# A nanobody against a Chloroflexota PIN-family toxin

## The starting design

The starting design is a nanobody set against the PIN-family toxin component of a toxin-antitoxin system from a Chloroflexota bacterium.

Target sequence: MTKFVTAVFDTNILVRLRLAKSKAIRKLWDALLAGEFELITSESILAELDRVLHYPRIFDSNRLSDESVAEFIDTLRRKAVLIEELYEVWRVDEDETDNMFLAAALETYADYLVSEDKHLRAIKYYHGVQIVGLAQFQKEIGL

Starting nanobody: QVQLQESGGGLVQPGGSLRLSCAASGTLFDNYAKGWYRQAPGKERELVASILRGDRTRYAESVEGRFTISRDNVKNTLYLQMNSLKPEDTAMYYCRDSGSGSWGQGTQVTVSS

Backbone model:
């Protein structure tokens, strides 16, 4: 009977969690570690995150290291529930990576997909999944 | 790769019950989602129920309240208890473990008046 919130985060939200540059993001990270909501992710999403964190404009500008990126991804692998995206989703024609997040959300009937991407946000609601921005998600989980 | 084998399907009347089992040949890791899917002829395979770590469950709206997913980690087995079966539940049912990426061969469920 216990209800809990489940969410998929897009790559940009995950990058912001790693960089931890705002109070709002740091509170979200703490909520994840405390189990206040369930993050749903996949090896495909984590691979995308690994790739993006190694872009020079992110990696070099934030003084990241291979070790710190690997540790962050390993933390997500331990704290999140891992799935494999089996649904084929052709909703966002301009960015097939965005379809990956929708597929992950559908695979677990996740409550939310959290993204600031305009293409995903324009959908708003897709087969039971609410697509919301960071501020709205934090409000929904009481942050 | 872990091998999965479904069993327990069959022919039942509307309102009847079935219990599906999915035996795994090896260890299934707890942090990977596990689920039951179904596919009717000419339709896409759909998620019916998932079980997440801590035995947290999610269900398709069409089966919520009627179906129950569970697992036995000692036996490496997933279960789907299906009650109040309806003709639209007729499909081939498959189990899946996201960690291994394995599918079983499926077990047919037919609900016919």

Numbering runs sequentially along each chain, without an antibody scheme. All structures and binding outcomes here are computed, not measured.

The nanobody's CDR1 pairs backbone to backbone with the target's Leu82, while CDR2 arginines reach the target's Glu38 and Asp111. CDR3 lies along target residues 83 to 86, and the framework rests against the target's Leu86, Glu107 and Tyr109. Every mutation is in the nanobody, and each variant is built on and compared with the best design so far.

## CDR2 near Tyr109, CDR1 at Leu82

Ser50 in CDR2 only grazes the target's Thr108. Does predicted binding get worse or better with S50N? Most likely neither, so serine stays. Asn50 lies against Thr108 and hydrogen-bonds to the target backbone at Glu107 and Thr108. These bonds may only repay the cost of taking a polar amide out of water.

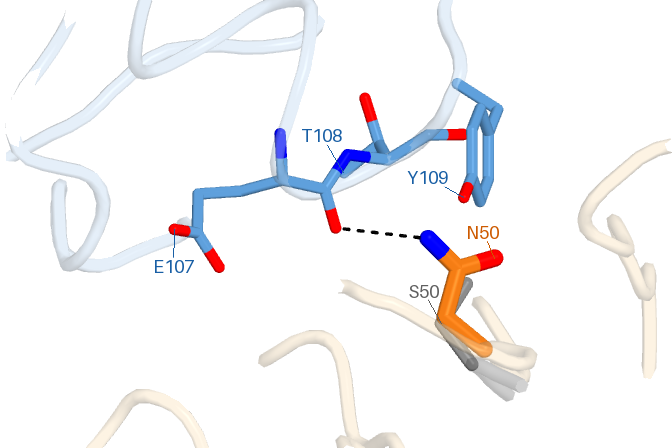
S50N beside the target's Glu107, Thr108 and Tyr109, with the old side chain gray, the new one orange and target residues blue. Dashes in these pictures mark polar contacts in a single prediction; some don't hold up in repeat predictions, and the text doesn't count them.

Asn31 in CDR1 shares a backbone hydrogen bond with the target's Leu82. Does N31I leave the target more firmly bound in the model? No, less firmly, and no reliable pose emerges. Isoleucine branches close to the main chain and may disturb the shape that this pairing needs.

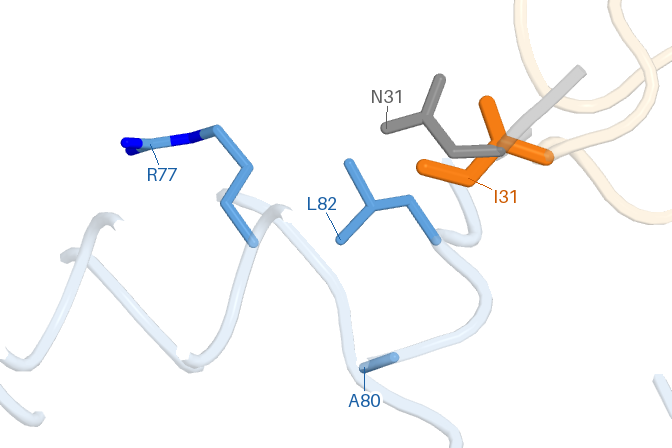
N31I with the target's Arg77, Ala80 and Leu82.

Two CDR2 mutations come together in R58S and Y59V. Arg58 hydrogen-bonds to the target's Thr6 and Phe4 backbone, lies against Tyr109 and forms a salt bridge with Asp111, while Tyr59 merely brushes Tyr109. Is the pair expected to improve or spoil binding? It tends to improve it, and both are carried forward.

Ser58 keeps only the Tyr109 contact, and Val59 still just brushes that residue. However, the nanobody's Ser50 now meets Tyr109, and its Ala60 backbone hydrogen-bonds to it. Smaller side chains may let this strand settle closer, though neither mutation can be credited alone.

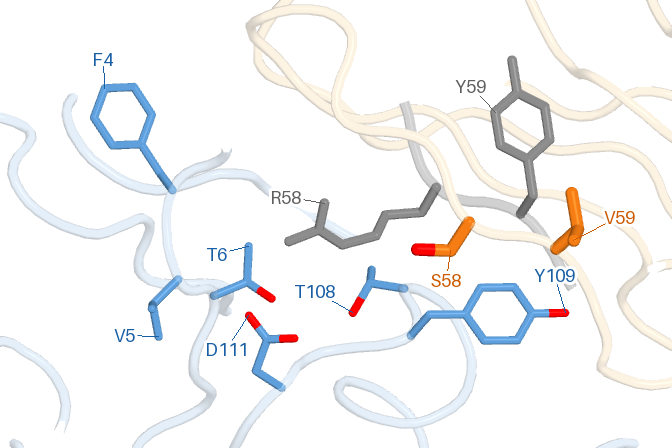
R58S and Y59V with the target's Phe4, Thr6, Tyr109 and Asp111.

Val59 has only that glancing contact with the target's Tyr109. Is binding predicted to be worse or better with V59W? Much worse, most likely. Trp59 hardly reaches Tyr109 either, and the new Ser50 and Ala60 contacts disappear. The large ring may unsettle the strand around it.

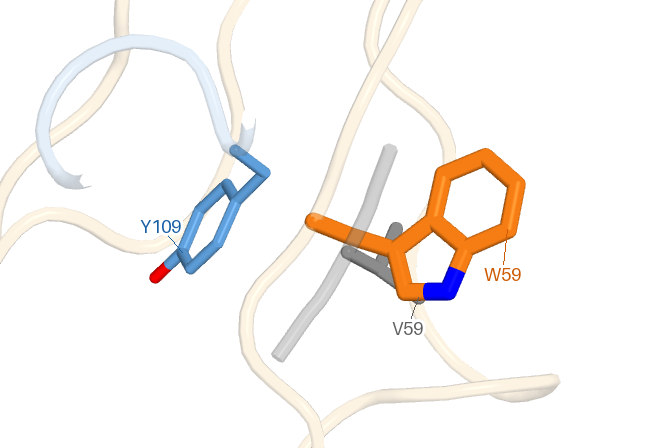
V59W beside the target's Tyr109.

## From Glu38 across the CDR1 and CDR2 face

Arg53 in CDR2 forms a salt bridge with the target's Glu38, hydrogen-bonds to the Lys79 backbone and rests on Val81. Is the modelled hold any firmer with R53E? No, it is far weaker, with no dependable pose. Reversing the charge probably turns attraction to Glu38 into repulsion.

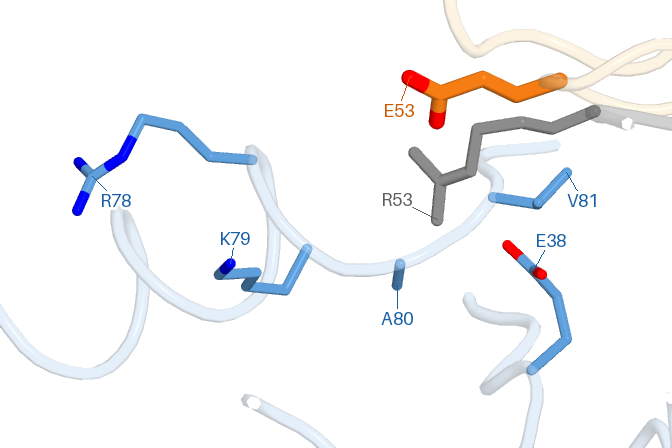
R53E with the target's Glu38, Lys79 and Val81.

Tyr32 in CDR1 leans on the target's Leu82. Does Y32F tend to improve or spoil predicted binding? It spoils it badly. Phe32 still touches Leu82, but the nanobody shifts position. Only a hydroxyl has gone, and the contacts do not explain why it matters so much.

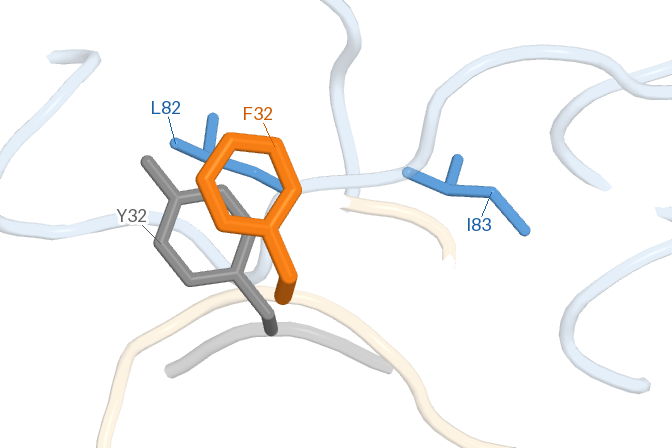
Y32F with the target's Leu82 and Ile83.

Ser58 in CDR2 sits against the target's Tyr109. Should we expect worse or better binding from S58T? Far worse, most likely. Thr58 keeps the contact, and the nanobody's Arg56 gains a salt bridge with the target's Glu38, but Ser50 and Ala60 lose their contacts with Tyr109. One extra methyl group may be enough to disturb a close fit.

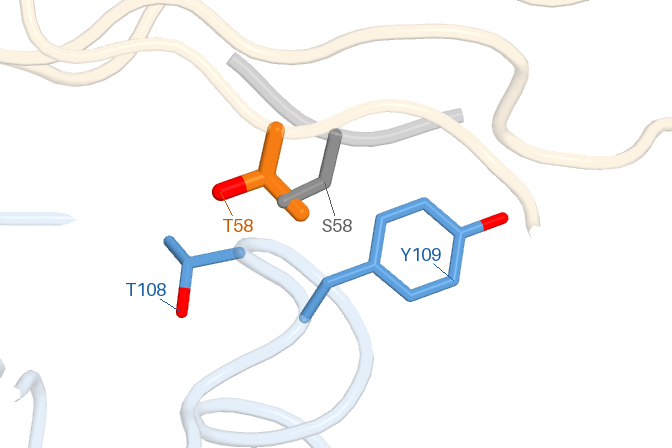
S58T with the target's Thr108 and Tyr109.

Back in CDR1, Asn31 pairs with the backbone of the target's Leu82. Does N31D give a firmer predicted grip? No, a much looser one, and the model cannot place the nanobody with confidence. Aspartate is nearly the same shape as asparagine, which suggests that the neutral amide itself matters.

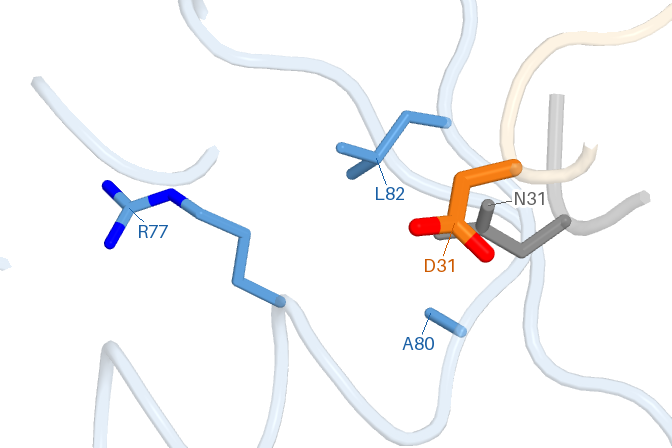
N31D with the target's Arg77, Ala80 and Leu82.

In the best design so far, Arg56 in CDR2 lies against the target's Thr6. Does R56D improve or spoil modelled binding? It spoils it severely, leaving no trustworthy pose. A short acidic side chain may be unwelcome in a region that includes the target's Glu38 and Asp111.

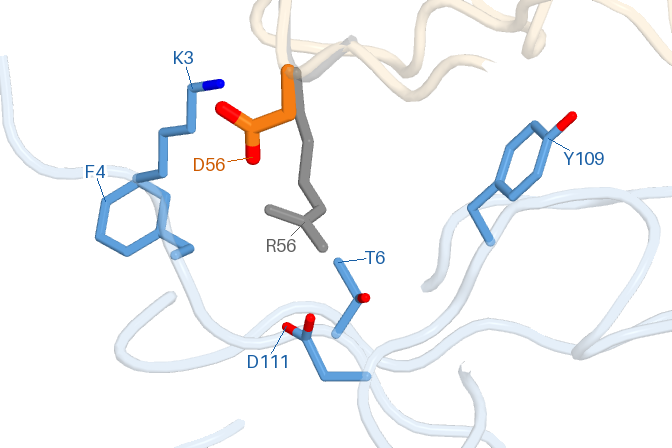
R56D laid onto the earlier design's pose, with the target's Lys3, Phe4, Thr6 and Asp111.

## CDR3 at Glu84, and the CDR1 and CDR2 rim

Arg96 in CDR3 makes a salt bridge with the target's Glu84 and rests on Leu86. Does computed binding get worse or better with R96F? Worse, most likely. Phe96 only skims the target's Ile83 and Leu86, and the framework's Tyr37 loses its hydrogen bond and packing with the target's Glu107. The ring apparently offers too little to replace the charge pair.

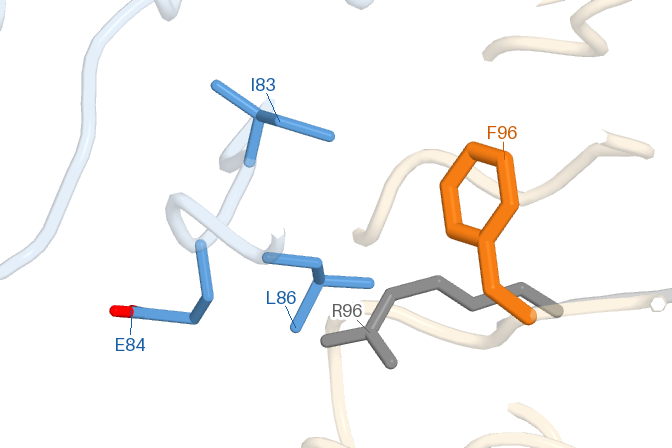
R96F with the target's Ile83, Glu84 and Leu86.

Thr57 in CDR2 has no lasting contact with the target. Is the target predicted to be held more firmly with T57S? Yes, more firmly, and this variant becomes the best design so far. Ser57 makes no lasting contact either, and the nanobody's Tyr37 stops packing against the target's Glu107. The contacts do not account for the gain.

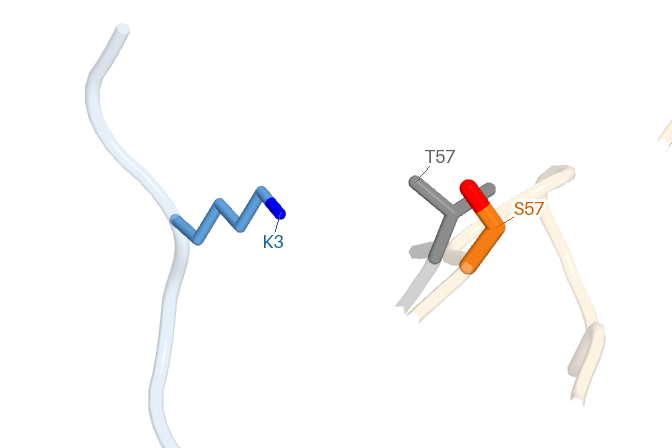
T57S with the target's Lys3.

Ser50 in CDR2 now hydrogen-bonds to the backbone of the target's Glu107 and touches Tyr109. Is S50L expected to improve or spoil binding? It spoils it greatly, and no convincing pose is found. Asparagine is similar in size and was tolerated in the starting design, so the trouble may be a greasy side chain facing backbone groups that need a polar partner.

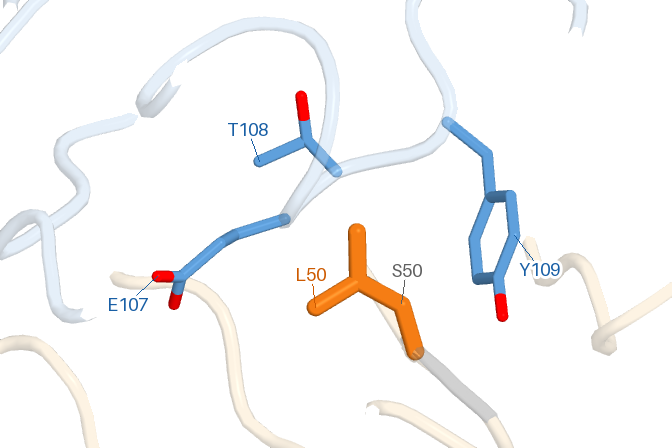
S50L laid onto the earlier design's pose, with the target's Glu107, Thr108 and Tyr109.

Asn31 in CDR1 retains its backbone bond to the target's Leu82. Is the prediction worse or better with N31Y? Far worse, with no reliable placement on the target. Tyrosine can hydrogen-bond, but its long, rigid side chain is probably a poor substitute for a compact amide.

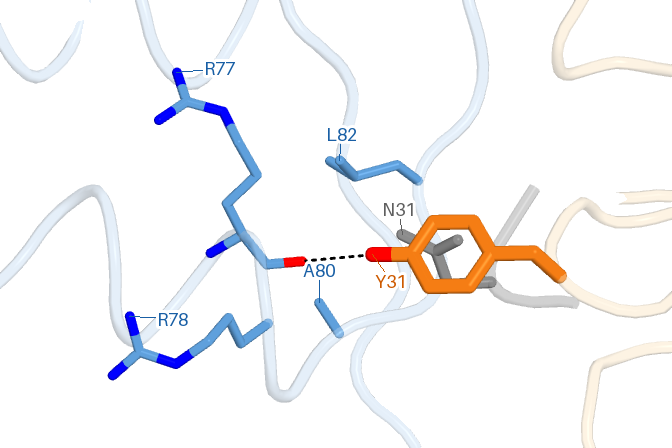
N31Y with the target's Arg77, Arg78, Ala80 and Leu82.

Leu52 in CDR2 rests on the target's Thr108. Does L52V tighten the modelled hold? No, it loosens it greatly. Val52 touches both Thr108 and Val81, and the framework's Leu47 gains a backbone hydrogen bond to the target's Tyr109. The added contacts leave the loss unexplained, though the shorter side chain may fill the space less well.

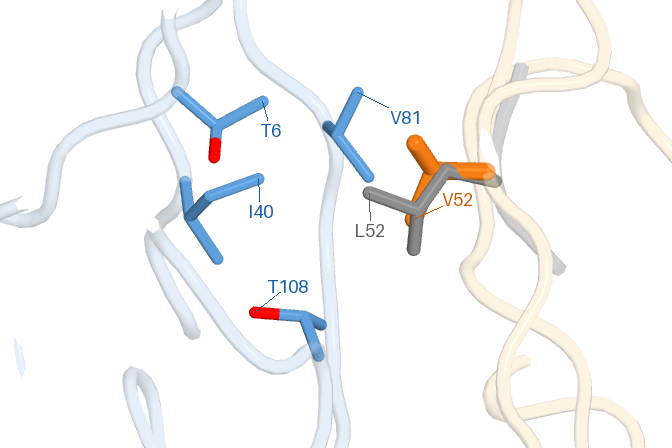
L52V with the target's Thr6, Ile40, Val81 and Thr108.

## CDR3 and CDR1 along the Leu82 to Leu86 stretch

Ser98 in CDR3 lies against the target's Ile83 and hydrogen-bonds to the Glu84 backbone. Does S98A tend to improve or spoil predicted binding? It tends to improve it, and alanine is carried forward. Ala98 gives up the hydrogen bond but stays on Ile83, while the nanobody's Asn31 gains hydrogen bonds to the target backbone at Arg77 and Ala80. A small nonpolar group may suit Ile83 better and let CDR1 settle in.

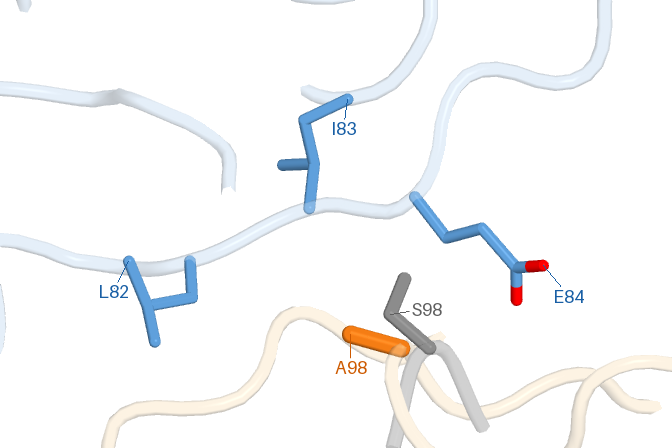
S98A with the target's Leu82, Ile83 and Glu84.

Asn31 in CDR1 now bonds to the target backbone at Arg77, Ala80 and Leu82. Is binding expected to be worse or better with N31R? Much worse, most likely, and the pose becomes uncertain. Arginine can donate hydrogen bonds, but is probably too long to make the same ones, and it brings positive charge toward the target's Arg77 and Arg78.

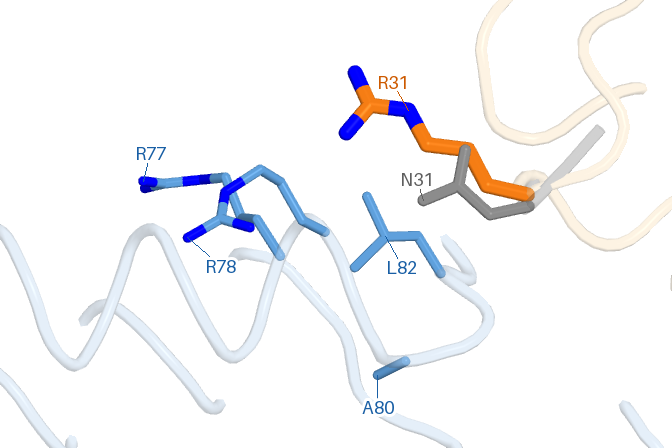
N31R with the target's Arg77, Arg78, Ala80 and Leu82.

Arg96 in CDR3 still pairs with the target's Glu84 and lies on Leu86. Does R96L hold the target more firmly in the prediction? No, less firmly. Leu96 touches both residues but cannot form a salt bridge. In the framework, Tyr37 trades the target's Leu86 and Val89 for Tyr87, and Leu47 loses the target's Trp90. As with phenylalanine, nonpolar contact seems not to compensate for the missing charge.

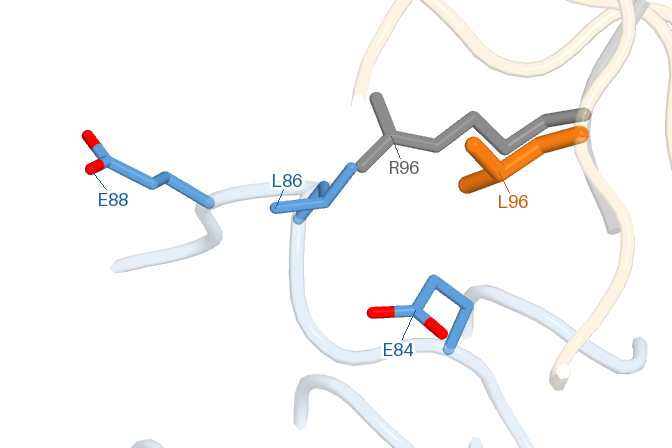
R96L with the target's Glu84, Leu86 and Glu88.

N31D and A98L change CDR1 and CDR3 together. Asn31 bonds to the target backbone at Arg77, Ala80 and Leu82, and Ala98 rests on Ile83. Does the pair improve or spoil computed binding? It spoils it badly, and no credible pose remains. N31D alone was very damaging in an earlier design, so this says little about leucine at 98.

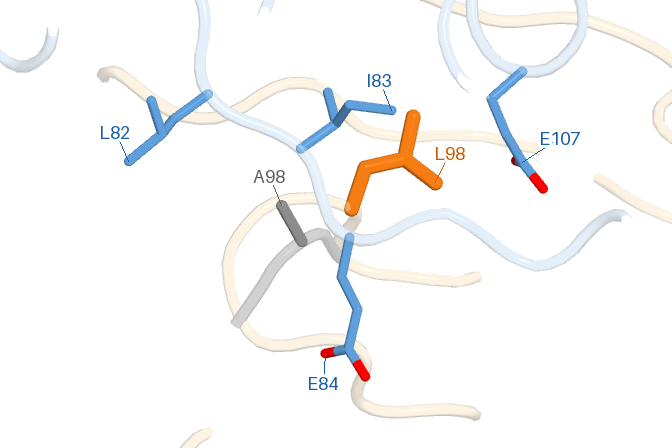
The A98L mutation with the target's Leu82, Ile83, Glu84 and Glu107.

## The whole interface

The best design overall carries T57S, R58S, Y59V and S98A. It is predicted to bind far better than the starting design, and its interface is modelled with confidence.

Final nanobody: QVQLQESGGGLVQPGGSLRLSCAASGTLFDNYAKGWYRQAPGKERELVASILRGDRSSVAESVEGRFTISRDNVKNTLYLQMNSLKPEDTAMYYCRDAGSGSWGQGTQVTVSS

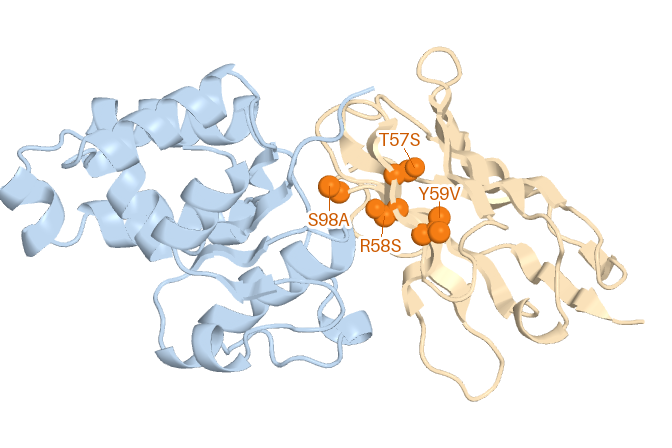
The final complex, with the target pale blue, the nanobody pale orange and side chains that differ from the start as orange spheres.

Along the target's Arg77 to Ile83 stretch, the predictions favor backbone pairing from nanobody residues 31 and 33, with asparagine at 31, tyrosine at 32 and a small, nonpolar alanine at 98. Isoleucine, aspartate, tyrosine and arginine all fare worse at 31, as does phenylalanine at 32.

They also favor arginines facing the target's acidic residues: Arg53 at Glu38, Arg96 at Glu84 and Arg56, which reaches Asp111 in the final model. Acidic side chains at 53 or 56 and hydrophobic ones at 96 are best avoided.

Around the target's Glu107 to Tyr109, the favored CDR2 has a small polar residue at 50, leucine at 52, serines at 57 and 58, and valine at 59. Leu50, Val52, Thr58 and Trp59 each carry a large predicted cost. The framework completes the interface, with Tyr37, Leu47 and Trp103 covering the target's Leu86, Val89 and Trp90, and Glu44 pairing with its Arg91, although no variant tests these positions. Overall, the predictions favor a close fit with matched charges, and extra contacts alone do not signal a better design.